Mutations in a nanobody against an EfeO-type cupredoxin-like domain

The binder covered a patch of strands and adjoining loops on an EfeO-type cupredoxin-like domain-containing protein from Rhodospirillales, where charged side chains lay among hydrophobic ones. All structures and binding outcomes were computed predictions, and none was measured.

Target sequence: MIRLSGAVMAAAVLSLSLSALPARAEEPTAVELTIKDHKFTPAEIHVPAGKPTVITIHNQDTTAEEFDSSALKVEKVVAGGGTGTVRLRPLGAGKYPFSGEYHADTAKGVVIAE

Starting nanobody sequence: QVQLVESGGGLVQTGGSLRLSCAASGRTSSIYAMGWFRQAPGKEREFVSSIKLRKGWTFYANSVKGRFTISRDNAKNTVYLQMNSLKAEDTAVYYCAAGVQRGGDAYYEDEFDYWGQGTQVTVSS

Folding the sequences together gives this model.
Amino acid sequence: MIRLSGAVMAAAVLSLSLSALPARAEEPTAVELTIKDHKFTPAEIHVPAGKPTVITIHNQDTTAEEFDSSALKVEKVVAGGGTGTVRLRPLGAGKYPFSGEYHADTAKGVVIAE
Amino acid sequence: QVQLVESGGGLVQTGGSLRLSCAASGRTSSIYAMGWFRQAPGKEREFVSSIKLRKGWTFYANSVKGRFTISRDNAKNTVYLQMNSLKAEDTAVYYCAAGVQRGGDAYYEDEFDYWGQGTQVTVSS
């Protein structure tokens, strides 16, 4: 009588590196926005009022564009072929127009917080 | 490198007023926004007010809206916080902050790259 039989070790490495959620667990509304042919798509963005928003802007044109809005109090230049981010505070209910400063006659849109 | 120097803090009675100043020096041409945060003992630092220097757009926490006014003097690289109708809950260390990032609201703490050392505001009855 010399040895115990070896157990098959199925080591499930439990990677429970789940961080505790922050006490302020409000995630921003994520929005994707595309610039192509000097136009924003979608032109109408619906977000919940009272919740932060992050807009990711993908510029598919070869020239720069500026996301610009007095209503949102934001300006952001996005290089041709580049990606930019606009981070919005929680908005009150309402309509917040925006434009492409460099092509304002075609690049138009609105954020609708409701 | 940007340096921020706050002044104007002190002791004031409830209902009183104070005016805080924050002067920026160094590479000030890169500053897009300046603002104020505050921290009371045992609490998280919280947003108070900010201003984007190019267009003069202002932002206020709901708790100070209508009582506090932020303004700028771009020629002096200075912002001011006029604090009226002060309450006991306004007691805190007030920090000036400056950011160089565009595309945000100058509202979130991580949008500010440079910080002053703080000035104490104490509101007593």
């Amino acid at each position: 009588m010399i040895r115990l039989s070896g157990a098959v070790m199925a080591a499930a490495v439990l990677s429970l590196s789940l961080s505790a959620l922050p006490a302020r667990a409000e995630e921003p509304t994520a929005v994707e926005l595309t610039i192509k042919d000097h136009k924003f798509t979608p032109a109408e963005i619906h977000v919940p009022a009272g919740k932060p928003t992050v807009i990711t802007i993908h510029n598919q044109d070869t020239t720069a564009e500026e996301f610009d809005s007095s209503a949102l109090k934001v300006e952001k230049v996005v290089a041709g072929g580049g990606t930019g981010t606009v981070r919005l505070r929680p908005l009150g209910a309402g309509k917040y127009p925006f434009s492409g400063e460099y092509h304002a006659d075609t690049a138009k849109g609105v954020v609708i917080a409701e | 490198q940007v340096q921020l120097v706050e002044s104007g803090g002190g002791l004031v009675q409830t209902g009183g007023s104070l005016r805080l100043s924050c002067a920026a020096s160094g590479r000030t041409s890169s500053i897009y926004a300046m603002g104020w945060f505050r921290q009371a003992p045992g609490k998280e630092r919280e947003f108070v007010s900010s201003i984007k220097l190019r267009k003069g757009w202002t932002f206020y926490a709901n708790s100070v809206k209508g009582r506090f006014t932020i303004s700028r003097d771009n020629a002096k690289n200075t912002v001011y916080l006029q604090m009226n109708s002060l309450k006991a809950e306004d007691t805190a260390v007030y920090y000036c902050a400056a950011g160089v990032q565009r595309g945000g609201d100058a509202y979130y703490e991580d949008e500010f790259d440079y910080w002053g050392q703080g000035t104490q505001v104490t509101v007593s009855s």

Residues are numbered sequentially along each chain, not by an antibody scheme. The starting design served as the first lead.

Round 1. In CDR3, Arg102 was changed to Pro and Gly104 to Asp. Arg102 had formed a salt bridge with target Glu75, and Gly104 had grazed target Val74 and Arg87. The pair was predicted to be roughly neutral for affinity and was not kept. Both new residues made only marginal contact, and binder Gly103 lost its backbone hydrogen bond to Arg87. This suggested that neither that bond nor the salt bridge was essential.

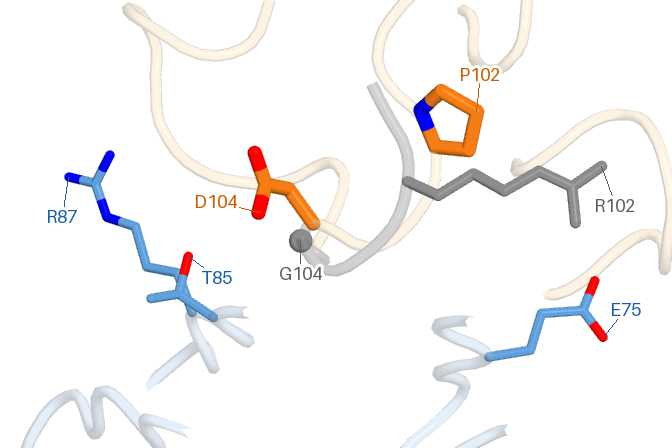
Arg102 to Pro and Gly104 to Asp near target Glu75, Thr85 and Arg87, with old side chains gray, new ones orange and target residues blue. Only one of the repeated predictions is pictured each time, with dashes for its possible hydrogen bonds; a bond that most other predictions lack is treated as absent in the text.

Round 2. Lys55 in CDR2, salt-bridged to target Glu75, became Tyr, and Gly103, backbone-bonded to target Arg87, became Trp. The variant likely ranked below the current lead as a binder. Tyr55 packed on Glu75 and Trp103 on Arg87, and binder Glu111 gained a salt bridge to Arg87. However, binder Arg102 lost Glu75, and binder Tyr108 lost its hold on target Leu88 and Arg89. The added packing apparently did not repay these losses.

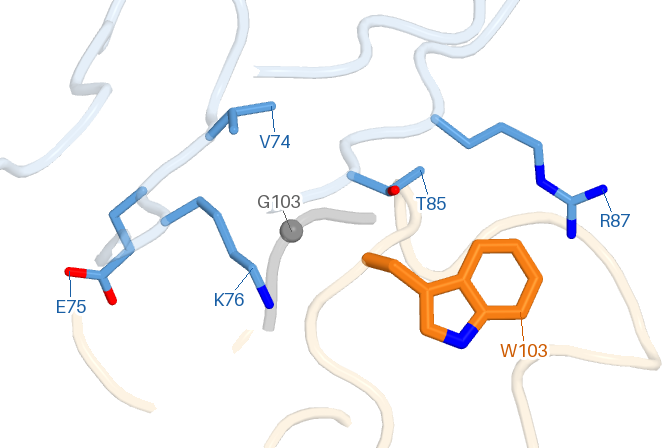
Gly103 to Trp near target Val74, Glu75 and Arg87.

Round 3. Gly104 was changed to Ile and Asp105 to Arg. Gly104 had made little contact, whereas Asp105 had hydrogen-bonded to the backbone of target Arg87 and Arg89 and formed a salt bridge with Arg89. Predicted binding became much looser, and no reliable pose emerged. A positive charge between target arginines, or a bulky replacement for a flexible glycine, could have been responsible.

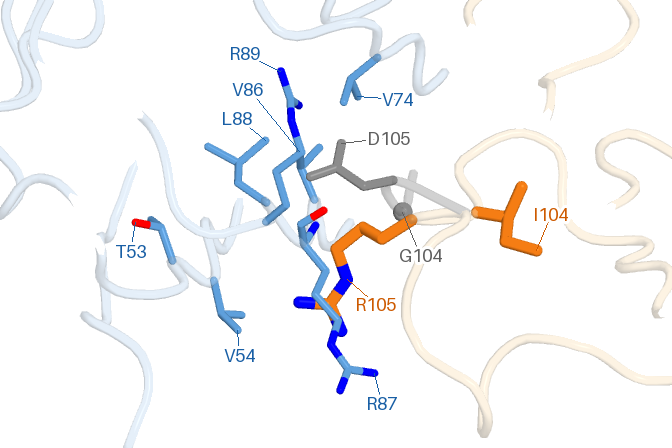
Gly104 to Ile and Asp105 to Arg, overlaid on the lead's pose near target Val74, Arg87, Leu88 and Arg89.

Round 4. Phe59 in CDR2, which lay against target Lys73 and Arg89, became Val. This left predicted affinity about unchanged, and the lead stood. Val59 touched the same residues, so the ring appeared dispensable. Binder Lys55 also gained a salt bridge to target Asp68, and binder Trp57 reached target Ser69.

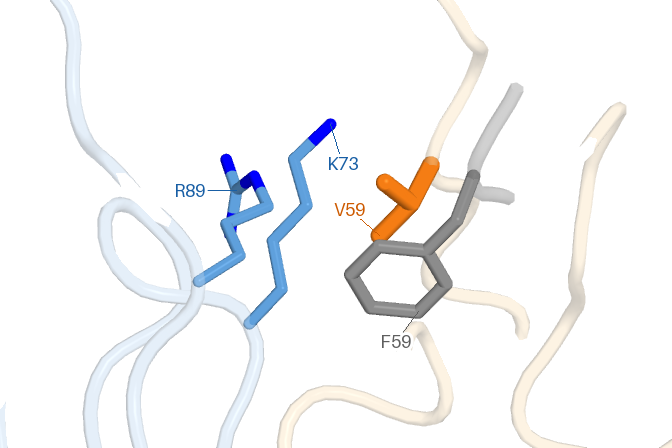
Phe59 to Val beside target Lys73 and Arg89.

Round 5. Tyr32 in CDR1, which brushed target Glu75, became His, and Asp110 in CDR3, salt-bridged to target Arg87, became Glu. The mutations reduced predicted affinity. Neither new residue held a steady contact. Since Glu kept the charge but lost the salt bridge, side-chain length may have mattered at 110, although the change at 32 could also have contributed.

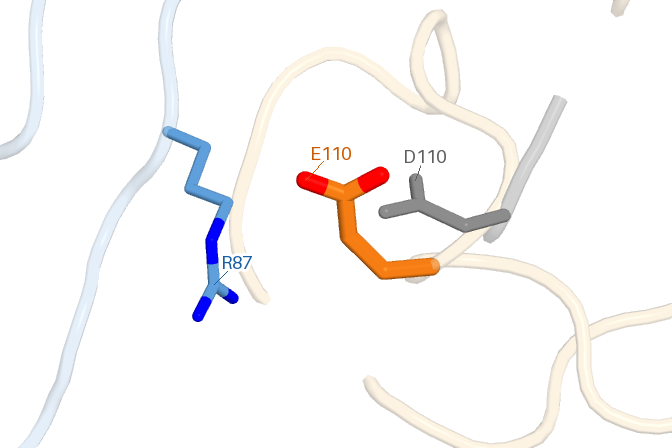
Asp110 to Glu beside target Arg87.

Round 6. Phe59, packed against target Lys73 and Arg89, was changed to Gln. The variant likely ranked above the current lead as a binder and replaced it. Gln59 still packed on Lys73. The Asp68 and Ser69 contacts seen with Val returned, and Lys55 also paired with target Glu101, while binder Lys52, Arg102 and Gly103 lost polar contacts. A polar amide may have suited the basic surroundings better than either hydrophobic residue.

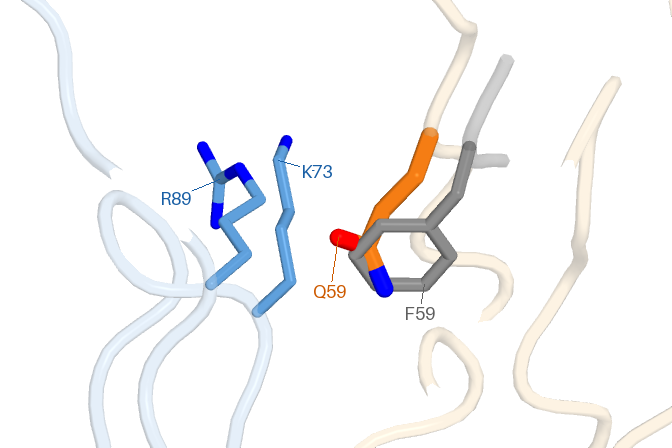
Phe59 to Gln beside target Lys73 and Arg89.

Round 7. Arg102 and Asp105 both became Gln. In the new lead they had formed salt bridges with target Glu66 and Arg87, respectively. The binder was predicted to bind much more tightly, and both mutations were carried forward. Gln102 made no steady contact, but Gln105 hydrogen-bonded to the backbone of target Leu72 and Arg89 and packed on Val74, Leu88 and Arg89. Binder Lys52 regained its bond to the Lys73 backbone, and the backbone of framework Tyr60 bonded to Arg89. An amide can both donate and accept hydrogen bonds, which plausibly suited this site, but neither mutation was tested alone.

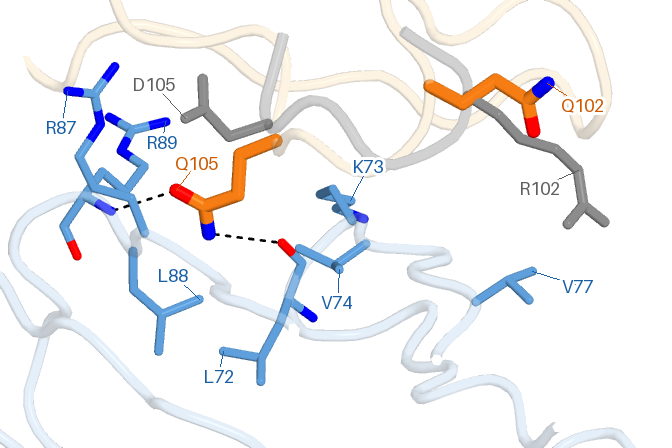
Arg102 to Gln and Asp105 to Gln near target Leu72, Val74, Leu88 and Arg89.

Round 8. Gly103, which skimmed target Val74 to Lys76, became Ala. Tyr108, which packed along target Arg87 to Arg89 and bonded to the Leu88 backbone, became Leu. Together they sharply lowered predicted affinity. Leu108 only grazed Arg87, the Lys52 and Tyr60 hydrogen bonds disappeared, and binder Tyr107 left target Pro90. Losing the flat ring, restricting the loop at 103, or both may have unseated CDR3.

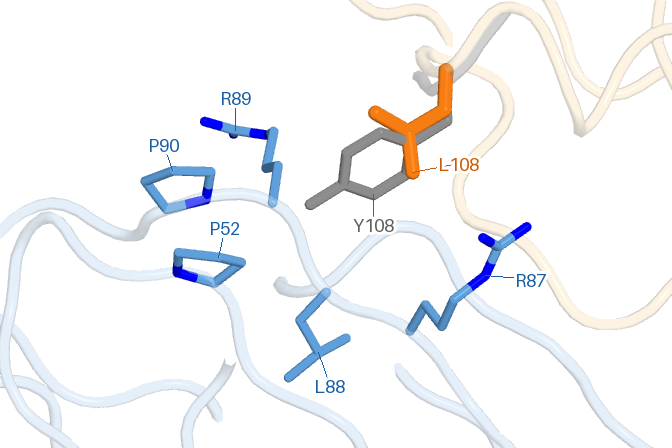
Tyr108 to Leu near target Arg87, Leu88, Arg89 and Pro90.

Round 9. Lys55, salt-bridged to target Asp68, Glu75 and Glu101, was changed to Arg. The substitution was about neutral for predicted affinity, and Lys was retained. Arg55 paired with Asp68 and Glu75 only, suggesting that either cation served and that Glu101 added little.

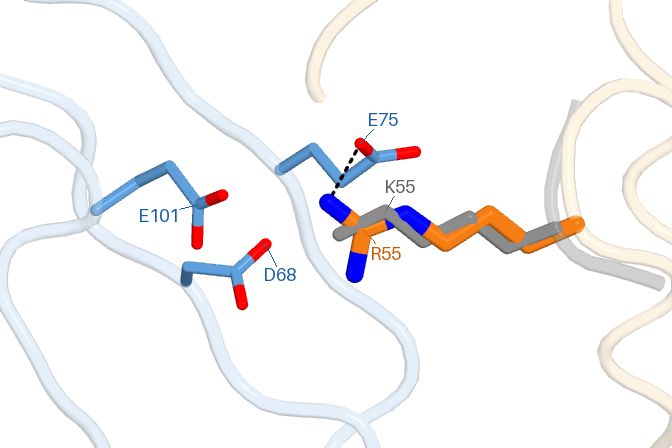
Lys55 to Arg among target Asp68, Glu75 and Glu101.

Round 10. Thr58 in CDR2, in slight contact with target Lys73, became Asp, and Tyr108, lying along target Arg87 to Arg89, became Phe. The variant likely ranked above the current lead as a binder and succeeded it. Asp58 remained peripheral, and Phe108 packed on Arg87 and Leu88 without the former hydrogen bond. The hydroxyl thus seemed unnecessary. The contacts did not explain the gain, though Asp58 might have complemented the nearby positive charge.

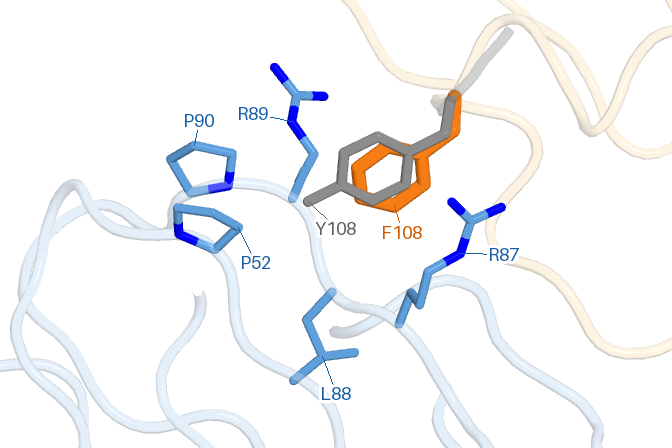
Tyr108 to Phe near target Arg87, Leu88 and Arg89.

Round 11. Gln105, bonded to the backbone of target Leu72 and Arg89, became Val, and Tyr107, resting on target Arg89 and Pro90, became Phe. The binder was expected to bind more loosely. Phe107 preserved the packing, whereas Val105 touched only Val74. The lost amide bonds were the likelier cause, although the missing hydroxyl could not be excluded.

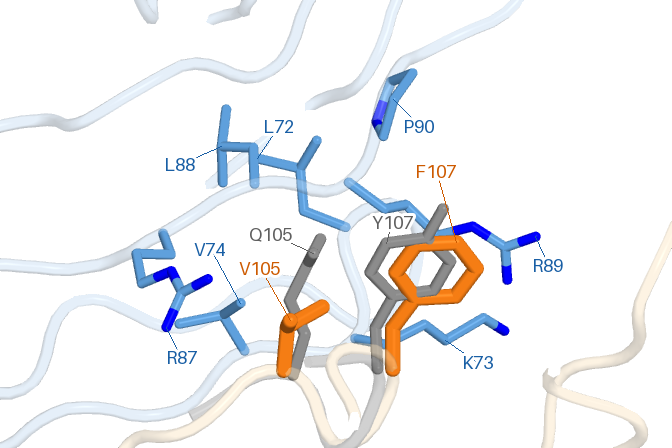
Gln105 to Val and Tyr107 to Phe near target Leu72, Val74, Arg89 and Pro90.

Round 12. Asp110, the salt-bridge partner of target Arg87, was changed to Gly. This lowered predicted affinity. Gly110 made no lasting contact, and this single mutation supported a real contribution from the charge pair, consistent with round 5.

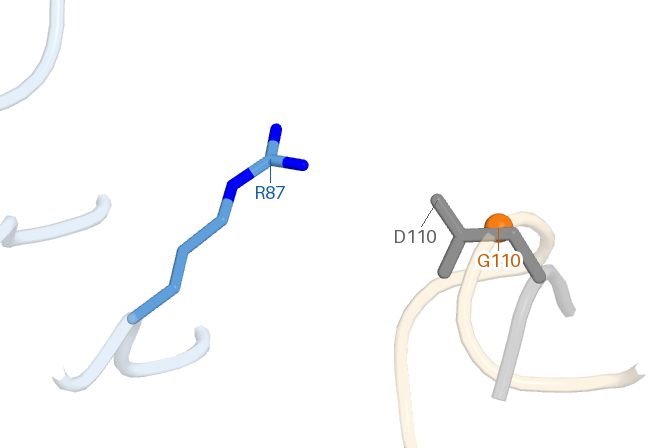
Asp110 to Gly beside target Arg87.

Round 13. Tyr107, packed on target Arg89 and Pro90, became Val. The substitution greatly reduced predicted affinity. Val107 still touched Arg89 but no longer reached Pro90. Aromatic rings pack well against proline and arginine, and a short branched chain probably could not span both.

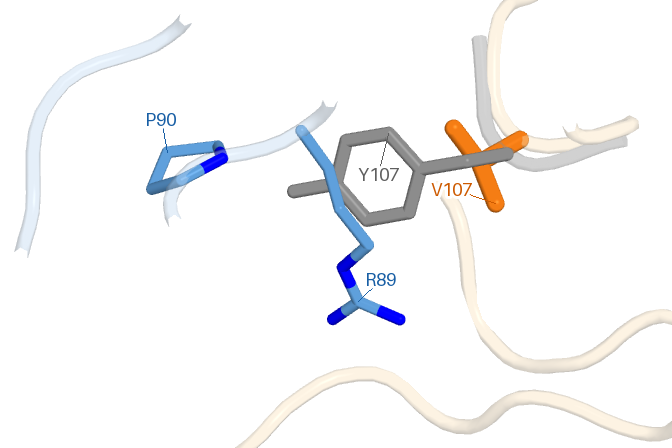
Tyr107 to Val beside target Arg89 and Pro90.

Round 14. Lys55, paired with target Asp68 and Glu75, became Asn, and Asp110, paired with target Arg87, became Tyr. The variant likely ranked far below the current lead as a binder and could not be placed with confidence. Removing complementary charges from both loops at once was a plausible cause.

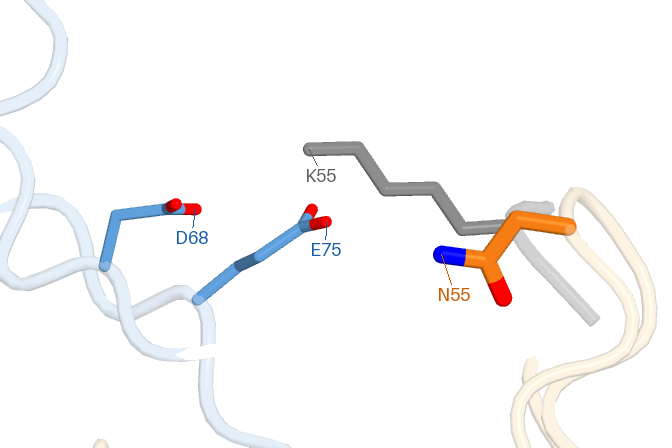
Lys55 to Asn, overlaid on the lead's pose near target Asp68 and Glu75.

Round 15. In CDR2, Lys52, bonded to the backbone of target Lys73, became Glu. Trp57, which covered target Ser69, Ser70 and Lys73 to Glu75, became Ser. Predicted binding was much looser. The pose shifted, Ser57 held no steady contact, and binder Arg54 and Lys55 lost salt bridges to Glu75 and Asp68, respectively. Glu52 paired with Lys73, but this apparently could not offset the loss of the broad indole surface and its neighboring contacts.

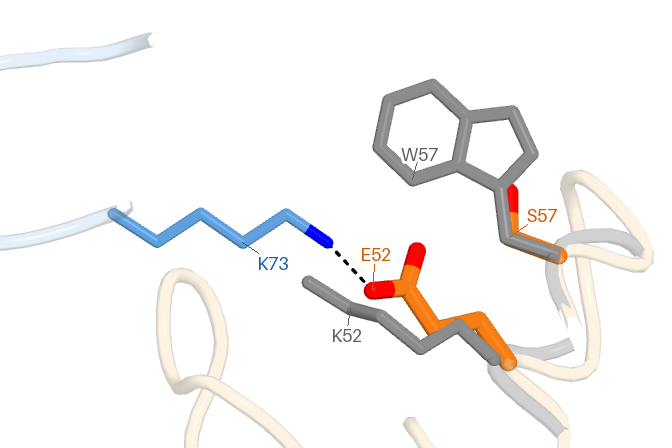
Lys52 to Glu and Trp57 to Ser near target Lys73, with the earlier binder overlaid on the variant's pose.

Round 16. Tyr107, on target Arg89 and Pro90, and Glu111, at the fringe of target Arg87, both became Phe. The pair lowered predicted affinity steeply. Phe107 touched only Arg89, Phe111 had no stable partner, and the backbone of binder Gly104 newly bonded to that of target Glu75. Because Phe107 had reached Pro90 in round 11, the change at 111 may have rearranged the loop, though the effects were not separated.

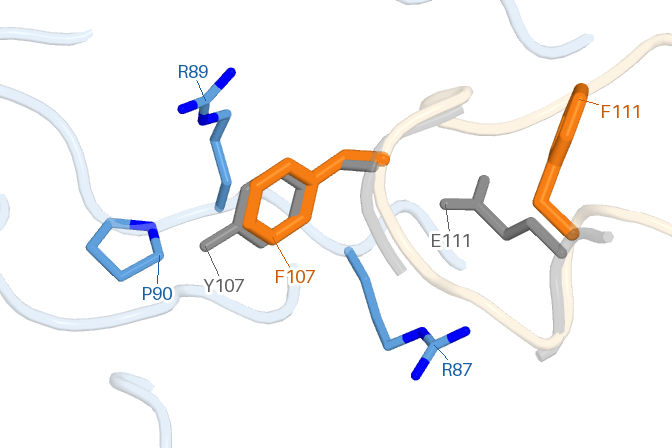
Tyr107 to Phe and Glu111 to Phe near target Arg87, Arg89 and Pro90.

The best design was the lead from round 10, which carried Thr58 to Asp, Phe59 to Gln, Arg102 to Gln, Asp105 to Gln and Tyr108 to Phe. It was predicted to bind far better than the start, with a confidently modelled interface.

Final sequence: QVQLVESGGGLVQTGGSLRLSCAASGRTSSIYAMGWFRQAPGKEREFVSSIKLRKGWDQYANSVKGRFTISRDNAKNTVYLQMNSLKAEDTAVYYCAAGVQQGGQAYFEDEFDYWGQGTQVTVSS

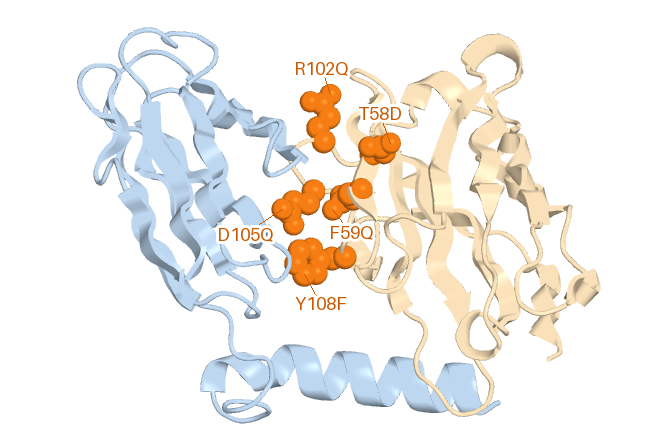
The final complex, with the target pale blue, the binder pale orange and side chains that differ from the start as orange spheres.

In CDR2, the predictions favored basic residues at 54 and 55 facing target Glu75 and Asp68, with Lys or Arg acceptable at 55. They also favored keeping Lys52 and the broad Trp57, and placing Gln at 59, which in the final model packed on target Lys73 and hydrogen-bonded to Arg89. In CDR3, they favored Gln105 against the backbone of target Leu72 and Arg89, Tyr107 over Arg89 and Pro90, Phe108 on Arg87 and Leu88, and the short acidic Asp110 opposite Arg87. They argued most directly against shrinking the ring at 107 or removing the acid at 110. Paired mutations also cautioned against Arg or Val at 105, Leu at 108, Phe at 111, loss of charge at 55 and a small residue at 57.